# Mutating a minibinder against a Streptomyces DUF222 protein

The target was a DUF222 domain-containing protein from Streptomyces.

Target sequence: MYGETAANAKQRVIELLDAAGASPAEVHTLIAAIQAGAVEGAQGEVIELDTQSPSDSNDQVHEGWLRAVEAITDRLAHIADRTVRQARAKAVAEHRGGTRVLWVSPNSDAVSGRTGRRPRR

Starting binder sequence: MELGEDSLLDEVERRIIRYKAMQEVRRIGFKAKILLRRKGLEGEDEVDEVVSLALEELRNNPNSVDARYYVLGIVKSLIDRIVEEAARR

Predicted structure:
């Protein structure tokens, strides 16, 4: 349900950017920056929970709280970092796709038209 | 321009790294304060001051991957010194 709303909004933004003349690489990078930035913003908010342990007087409870916050923030950092890495990999592939028009490629290939169709990961 | 696109992703990555460093500073301070409490030693206010200054430095230097490592090294050294001095008192 909620993912469906985000997917619809994302598609609308893609269409508007395309109509404005943004390149595919530019569109993907801007969307990835928004997505990763939102997750990074959440990371920043969750980190402040470090100061809000439910028990000041029980060191074991407090340590468990900090470990839980760290686990959550590590996961958020991982998601944001993965989003950035995926966007960079896609930008490289799109650059190579443009460059391939200029290459003498002996095995034109399957690399064309590929998002989700080819084994390159 | 292409520079703007790469700069946005770089900025997100720098912020991710900065937040991780801020959290590590807080962990170092918290562990030191637990040690001081368990040994009945003073020094928790000095630990809090070091942590506060380090967090301020990290917030104010958004481009500072190198400063991240430098700040963490200084924090570890200062916290260790606070604990050692408290143990001698």
């Amino acid at each position: 349900m909620y993912g469906e709303t985000a997917a619809n909004a994302k598609q609308r933004v893609i269409e508007l950017l395309d109509a404005a003349g943004a390149s595919p690489a530019e569109v993907h990078t801007l969307i990835a920056a928004i997505q990763a930035g939102a997750v990074e913003g959440a990371q920043g908010e969750v980190i402040e929970l470090d100061t809000q342990s439910p028990s000041d007087s029980n060191d074991q409870v407090h340590e468990g709280w900090l470990r839980a916050v760290e686990a959550i923030t590590d996961r958020l950092a991982h998601i944001a970092d993965r989003t950035v890495r995926q966007a960079r990999a896609k930008a490289v592939a799109e650059h190579r796709g443009g460059t391939r028009v200029l290459w003498v490629s002996p095995n034109s290939d399957a690399v064309s038209g590929r998002t989700g169709r080819r084994p390159r990961r | 321009m292409e520079l703007g696109e790469d700069s946005l992703l770089d900025e997100v990555e720098r912020r991710i790294i900065r937040y991780k460093a801020m959290q590590e500073v807080r962990r170092i301070g918290f562990k030191a304060k637990i040690l001081l409490r368990r040994k009945g030693l003073e020094g928790e206010d000095e630990v809090d001051e070091v942590v506060s200054l380090a967090l301020e430095e990290l917030r104010n230097n958004p481009n500072s991957v190198d400063a991240r490592y430098y700040v963490l090294g200084i924090v570890k050294s200062l916290i260790d010194r606070i604990v050692e001095e408290a143990a001698r008192r």

All structures and outcomes below were computed predictions of the binding interface, not measurements.

## I16V + Q23H + F30H

In the starting design, the initial baseline, binder I16 touched target E40, Q43, A77 and A80. Binder Q23 met target I47, E70 and T73, and binder F30 lay against target H62, E63 and L66. With these mutations, predicted binding held about steady, and the baseline stayed. Binder H23 gained target L66, V69 and a hydrogen bond to D50, perhaps offsetting the reduced reach of binder V16 and H30.

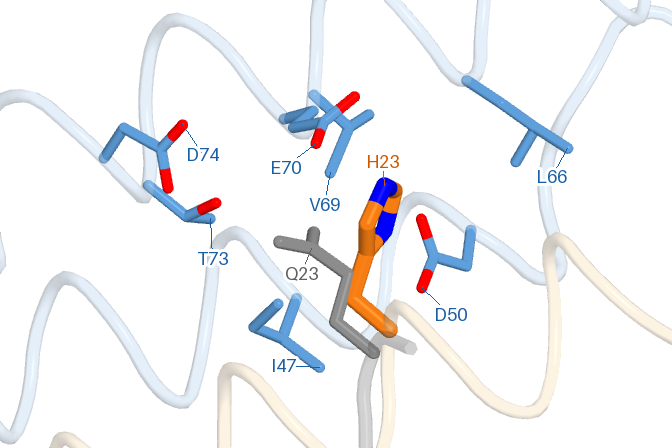
Q23H (old side chain gray, new orange) is shown with target residues in blue, including I47, D50, L66 and E70. Here and below, any dashes link polar atoms that lie close in one sampled model; the description keeps to bonds found in a majority of the models.

## E13P + I16G + F30I

Binder E13 formed a salt bridge with target R88, while binder I16 and F30 supplied nonpolar contacts. Upon mutation, the complex was predicted to form far less readily, and the mutant was dropped. No reliable binding arrangement emerged. Proline and glycine both disfavor helices, so they may have disrupted the first helix, which carried the interface.

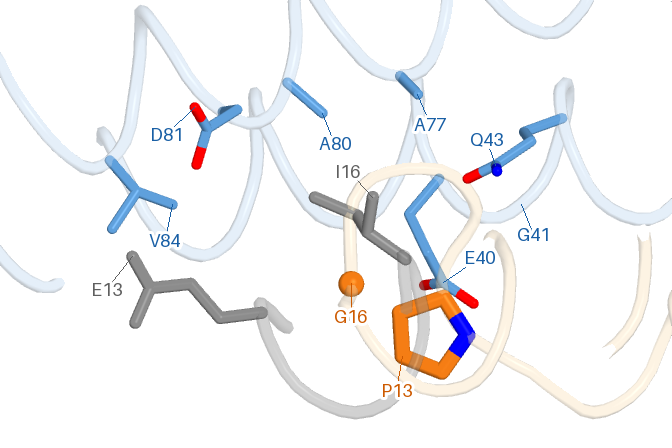
I16G and E13P are overlaid on the earlier pose near target E40, A77, D81 and V84.

## V12A + F30W + R59D

Binder V12 touched target A36, binder F30 covered the patch around target L66, and binder R59 grazed target E48. This set amounted to a large downgrade in predicted binding and was discarded. The model could not place the binder with confidence, so no contacts explained the loss.

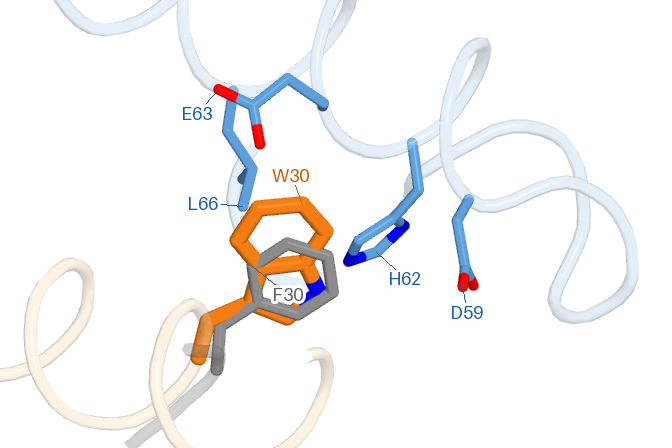
F30W is shown beside target D59, H62, E63 and L66.

## D10E + F30L + R37A

Binder D10 and R37 formed salt bridges with target R88 and D59, respectively, and binder F30 rested on target H62, E63 and L66. The direction of predicted binding was sharply downward, and the baseline stood. The docking was uncertain, though losing a charge pair and an aromatic ring together was a plausible cause.

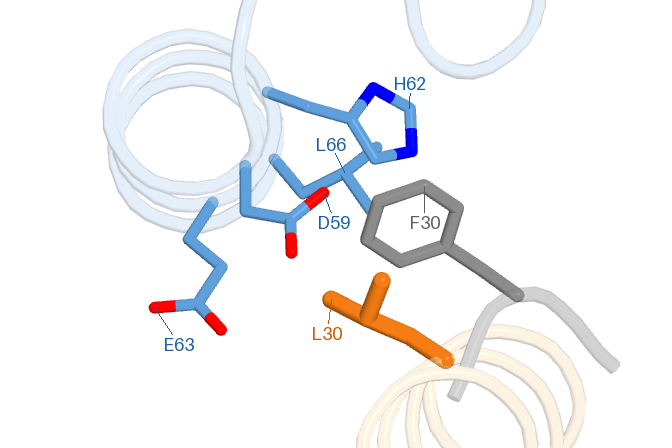
F30L is drawn with target D59, H62, E63 and L66.

## E13H + I16S + R37Y

Binder E13 and R37 paired with target R88 and D59, and binder I16 covered target A77 and A80. The mutations made predicted binding far weaker and were not kept. No dependable complex resulted, possibly because both charge pairs were disturbed while a nonpolar contact turned polar.

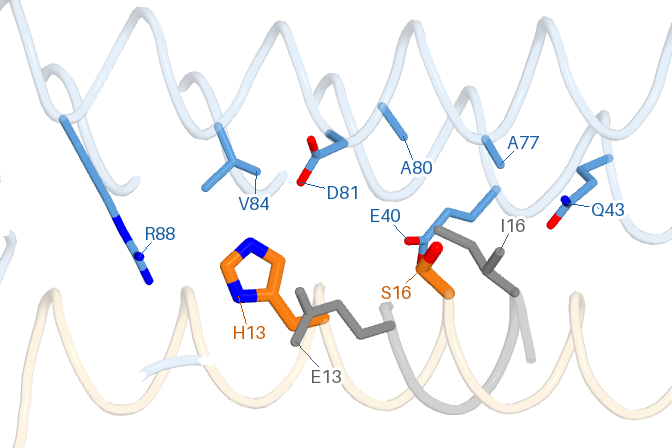
I16S and E13H appear near target E40, A77, V84 and R88.

## E13Q + Y19D + I34V

Binder Y19 hydrogen-bonded to target E40, while binder E13 and I34 met target R88 and D59, respectively. The modelled interface was plausibly far less stable afterward, and the mutant was rejected. Its placement was unresolved, but an aspartate facing target E40 could have been repelled.

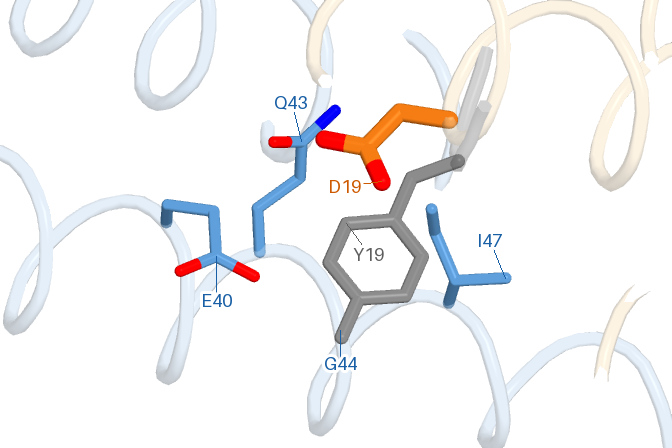
Y19D is overlaid on the earlier pose beside target E40, Q43, G44 and I47.

## E5R + D6L + R26K

Binder E5 sat near the like-charged target E26, and binder D6 brushed target R88. Binder R26 formed a salt bridge with target E48 and hydrogen-bonded to the backbone of target I47. With these mutations, predicted binding weakened, so the baseline stayed. Binder K26 kept the backbone bond but lost the salt bridge, and binder R5 and L6 gained little. Binder L8 also lost target A33, and binder I16 its backbone bond to target Q43. These losses may have added up.

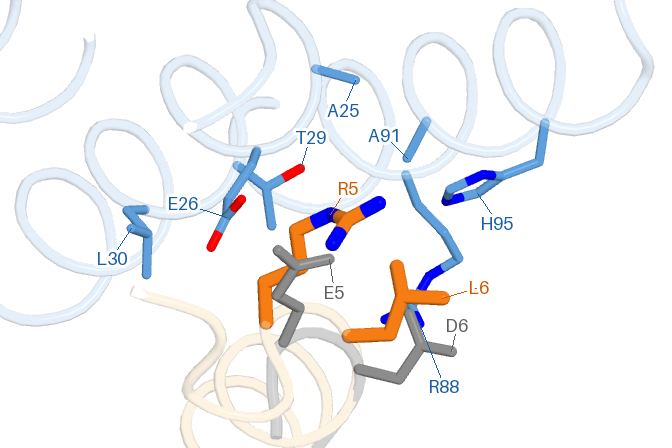
E5R and D6L are shown near target E26, T29, R88 and A91.

## I16V + Y19N + Q23H

Binder I16 reached target A77 and A80, binder Y19 lay across target E40, Q43 and G44, and binder Q23 hydrogen-bonded to target T73. Upon mutation, the complex was predicted to form more readily, and this mutant became the baseline.

Binder N19 hydrogen-bonded to target Q43 and to both the side chain and backbone of target E40. Binder H23 again bonded to target D50, and binder R26 gained target T51. Compact polar groups seemed to suit this stretch. The first mutant had shared I16V + Q23H, so the difference lay in adding Y19N, retaining F30, or both.

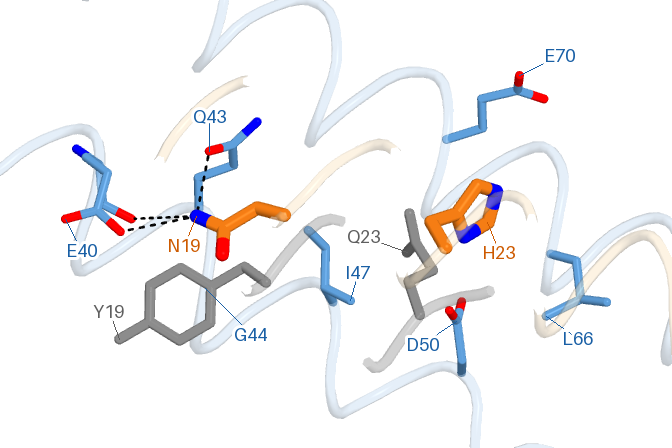
Q23H and Y19N are drawn among target E40, Q43, I47, D50 and L66.

## F30H + K31R + L35T

Binder F30 occupied the patch around target L66, binder K31 skimmed target E63, and binder L35 had no lasting contact. The set was a large downgrade in predicted binding and was dropped. No trustworthy structure was available to explain it. F30H had been tolerated in the first mutant, so it could not simply take the blame.

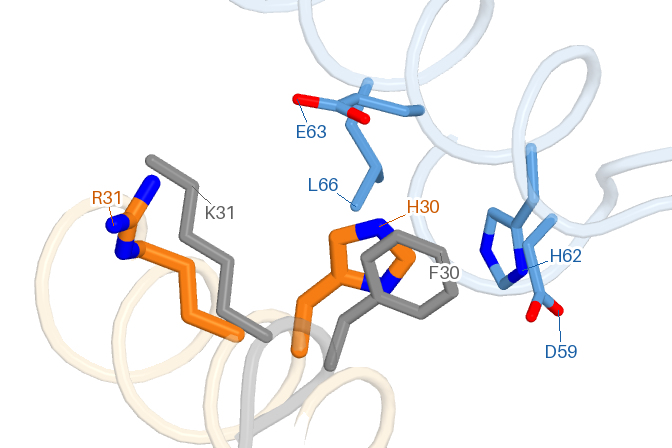
F30H and K31R are overlaid on the earlier pose near target D59, H62, E63 and L66.

## R18Q + M22H + R37L

Binder R18 and M22 only grazed target E40 and E48, whereas binder R37 had a salt bridge to target D59. Predicted binding moved steeply downward, and the baseline was retained. The binder found no convincing position. Loss of the salt bridge was a reasonable suspect, although it was not tested alone.

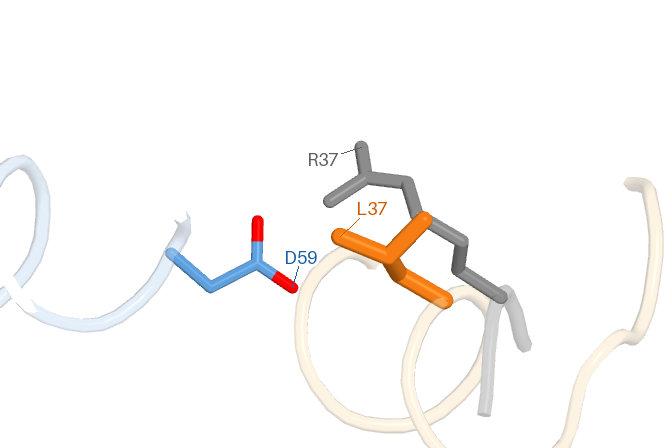
R37L is overlaid on the earlier pose beside target D59.

## E13Y + H23K + K31E

Binder E13 paired with target R88, binder H23 nestled among target I47, D50 and L66, and binder K31 lightly touched target E63. The mutations made predicted binding much weaker and were discarded. With the pose uncertain, any explanation was tentative: a salt bridge was removed, lysine may have fitted the histidine site poorly, and glutamate added negative charge near an acidic surface.

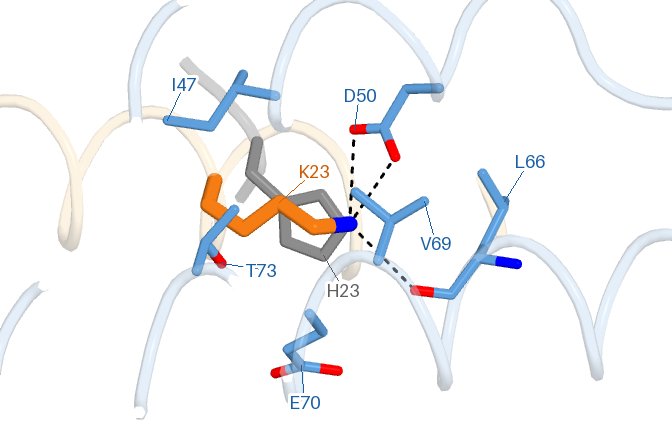
H23K is shown among target I47, D50, L66, V69 and E70.

## E5K + S7Q + L8Y

Binder E5 touched target E26, T29 and L30, binder L8 touched target A33, and binder S7 had no regular partner. The modelled interface was plausibly about as stable as before, and the baseline stayed. Binder K5 made no steady contact, binder Y8 met target L30, and binder N19 lost its bond to the backbone of target E40. Relief of charge repulsion may have balanced the lost contacts.

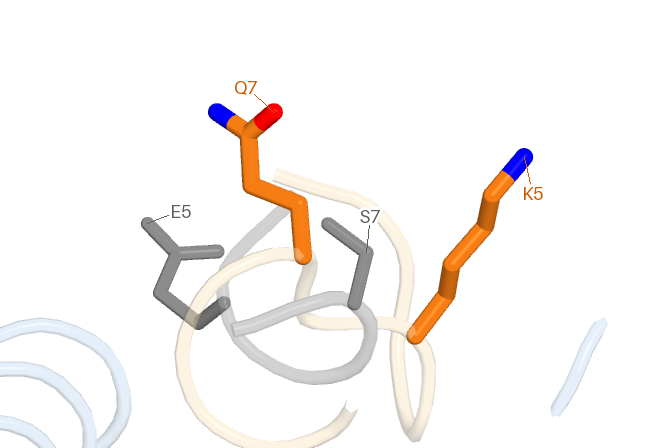
E5K and S7Q are shown with the old binder overlaid on the new pose and no target residue close enough to draw.

## V12I + I34V + L78E

Binder V12 lay on target A36 and G37, binder I34 met target D59, and binder L78, on the third helix, had no steady target contact. This set counted as an upgrade in predicted binding and became the baseline. Binder I12 additionally reached target A33, binder V34 kept target D59, and binder E78 remained off the interface. Isoleucine's extra carbon may have covered the alanine and glycine surface better, though its contribution was not isolated.

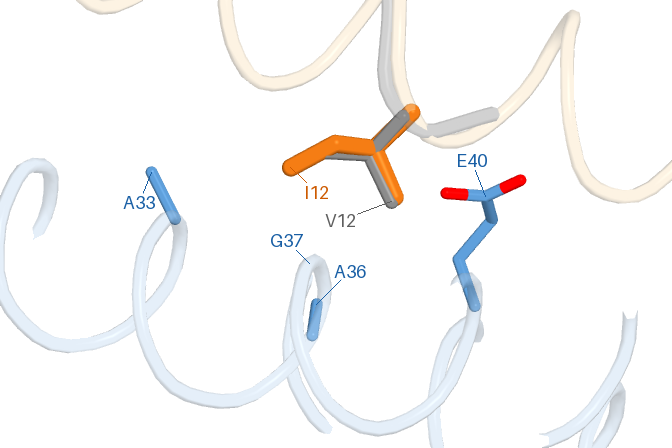
V12I is drawn against target A33, A36, G37 and E40.

## E5P + R27M + L35T

Binder E5 still sat near target E26, binder R27 formed a salt bridge with target E70, and binder L35 had no consistent partner. The direction of predicted binding was upward, and all these mutations were carried forward.

Binder P5 touched target T29, binder M27 settled against target L66 and R67, and binder T35 stayed out of contact. Removing repulsion and adding nonpolar contact may have outweighed both the lost salt bridge and the new proximity of binder K31 to the like-charged target R67. Proline was probably tolerated because it sat near the start of the helix.

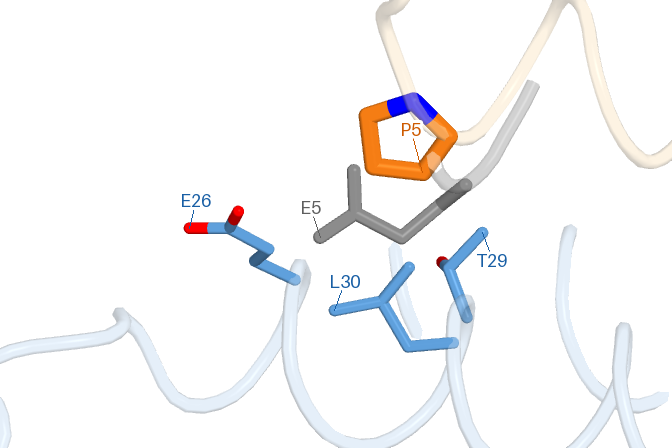
E5P is shown beside target E26, T29 and L30.

## P5V + K20P + F30Y

Binder P5 touched target T29, binder K20 paired with target D74, and binder F30 contacted target D59, H62, E63 and L66. The mutations made predicted binding far weaker and were rejected. No credible complex was obtained. K20P was the likeliest cause, since it removed a salt bridge and put proline in the middle of the binding helix.

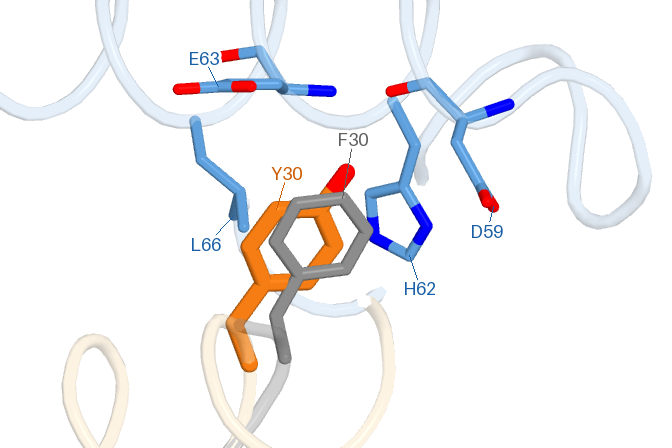
F30Y is overlaid on the earlier pose near target D59, H62, E63 and L66.

## E13D + F30Y + D66E

Binder E13 reached target V84 and R88, binder F30 spanned the patch from target D59 to L66, and binder D66 lay off the interface. The modelled interface was plausibly less stable afterward, so the baseline stood. Binder D13 kept the salt bridge but lost target V84, while binder Y30 hydrogen-bonded to the backbone of target D59. The shorter acid or the cost of burying a hydroxyl might have been responsible.

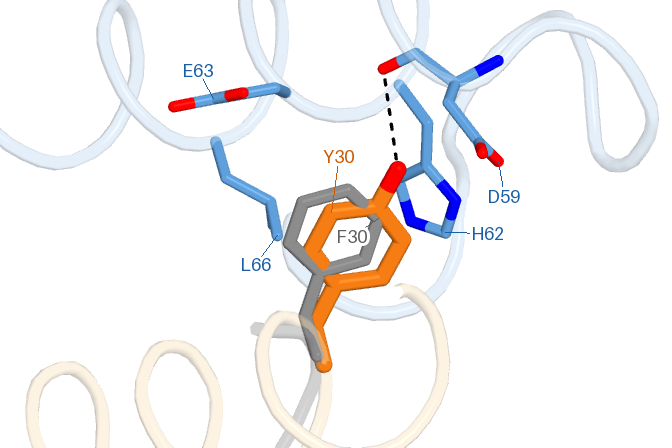
F30Y is shown with target D59, H62, E63 and L66.

## R26Y + K31S + Y69K

Binder R26 formed salt bridges with target E48 and D50, binder K31 sat near target R67, and binder Y69 had no persistent contact. With these mutations, predicted binding held roughly steady, and the baseline was unchanged. Binder Y26 bonded to the backbone of target D50 and touched target T51 and L66, while binder H23 lost target I47. The ring's contacts and the removal of repulsion by K31S may have compensated for the missing salt bridges.

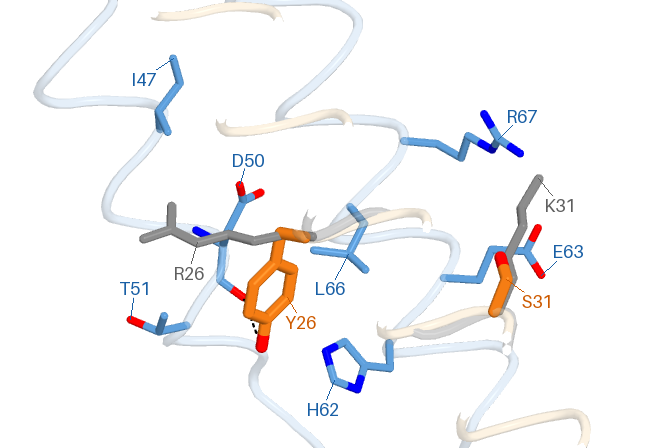
R26Y and K31S appear near target D50, T51, L66 and R67.

## R14T + R15M + R26K

Binder R14 had no steady partner, binder R15 paired with target E40, and binder R26 with target E48 and D50. Upon mutation, the complex was predicted to form less readily, and the mutant was dropped. Binder M15 touched target E40 without a charge pair, and binder K26 held target D50 but not E48. Poorer pairing with this acidic face was the likely reason.

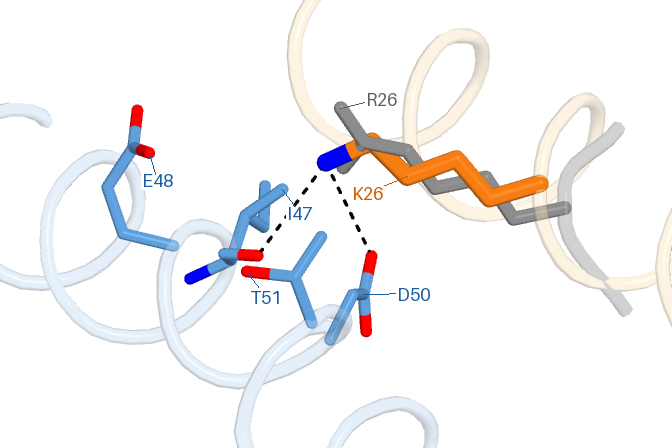
R26K is drawn beside target I47, E48, D50 and T51.

## D10Q + V16N + R26Q

Binder D10 paired with target R88, binder V16 touched target E40 and A77, and binder R26 engaged target I47, E48 and D50. The set was a downgrade in predicted binding and was not kept. Neither glutamine could preserve the salt bridges, binder N16 lost target A77, and binder E13 lost target V84. Both charged and nonpolar losses probably contributed.

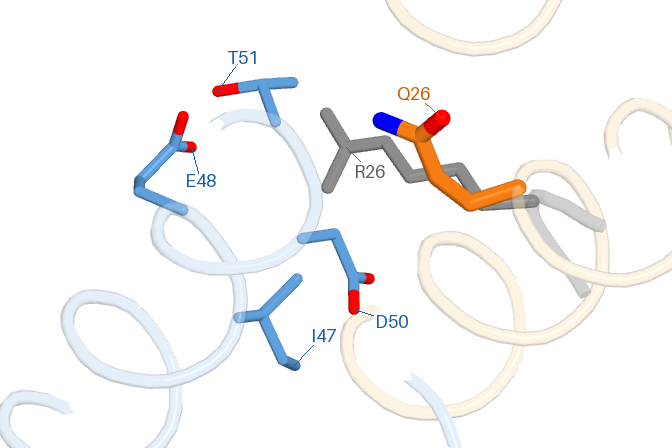
R26Q is shown beside target I47, E48, D50 and T51.

## The resulting design and what the predictions favored

The best design carried E5P + V12I + I16V + Y19N + Q23H + R27M + I34V + L35T + L78E. Its interface was modelled with confidence, and its predicted binding was far better than at the start.

Final binder sequence: MELGPDSLLDEIERRVIRNKAMHEVRMIGFKAKVTLRRKGLEGEDEVDEVVSLALEELRNNPNSVDARYYVLGIVKSEIDRIVEEAARR

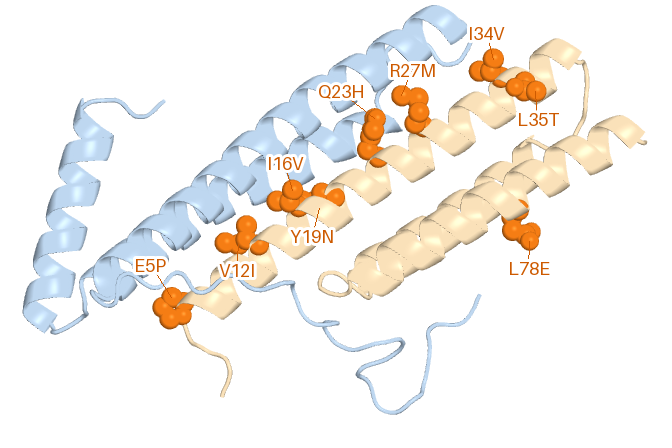
The final complex is shown with the target pale blue, the binder pale orange and side chains that differ from the start as orange spheres.

The predictions favored a long binder helix matching the target's alternating nonpolar and charged patches. Because mutations came in groups, the preferences at single positions remained inferences. Aliphatic binder L8, L9, I12 and V16 suited the alanine-rich surface around target A33, A36 and A77. In the middle, compact hydrogen-bonding side chains were favored: binder N19 for target E40 and Q43, and binder H23 for target D50. Nonpolar binder M27 and F30 covered the region around target L66, and no mutant replacing F30 improved on its baseline.

Salt bridges ran along the interface. Acidic binder D10 and E13 met target R88, while basic binder R15, K20, R26 and R37 met target E40, D74, E48/D50 and D59, respectively. At binder position 26, mutants with lysine or glutamine fared worse, whereas one with tyrosine held level.

The predictions argued against proline or glycine within the body of the binding helix, small polar residues at binder position 16, acids facing the target's acidic patches, and giving up salt bridges without gaining other contacts in return.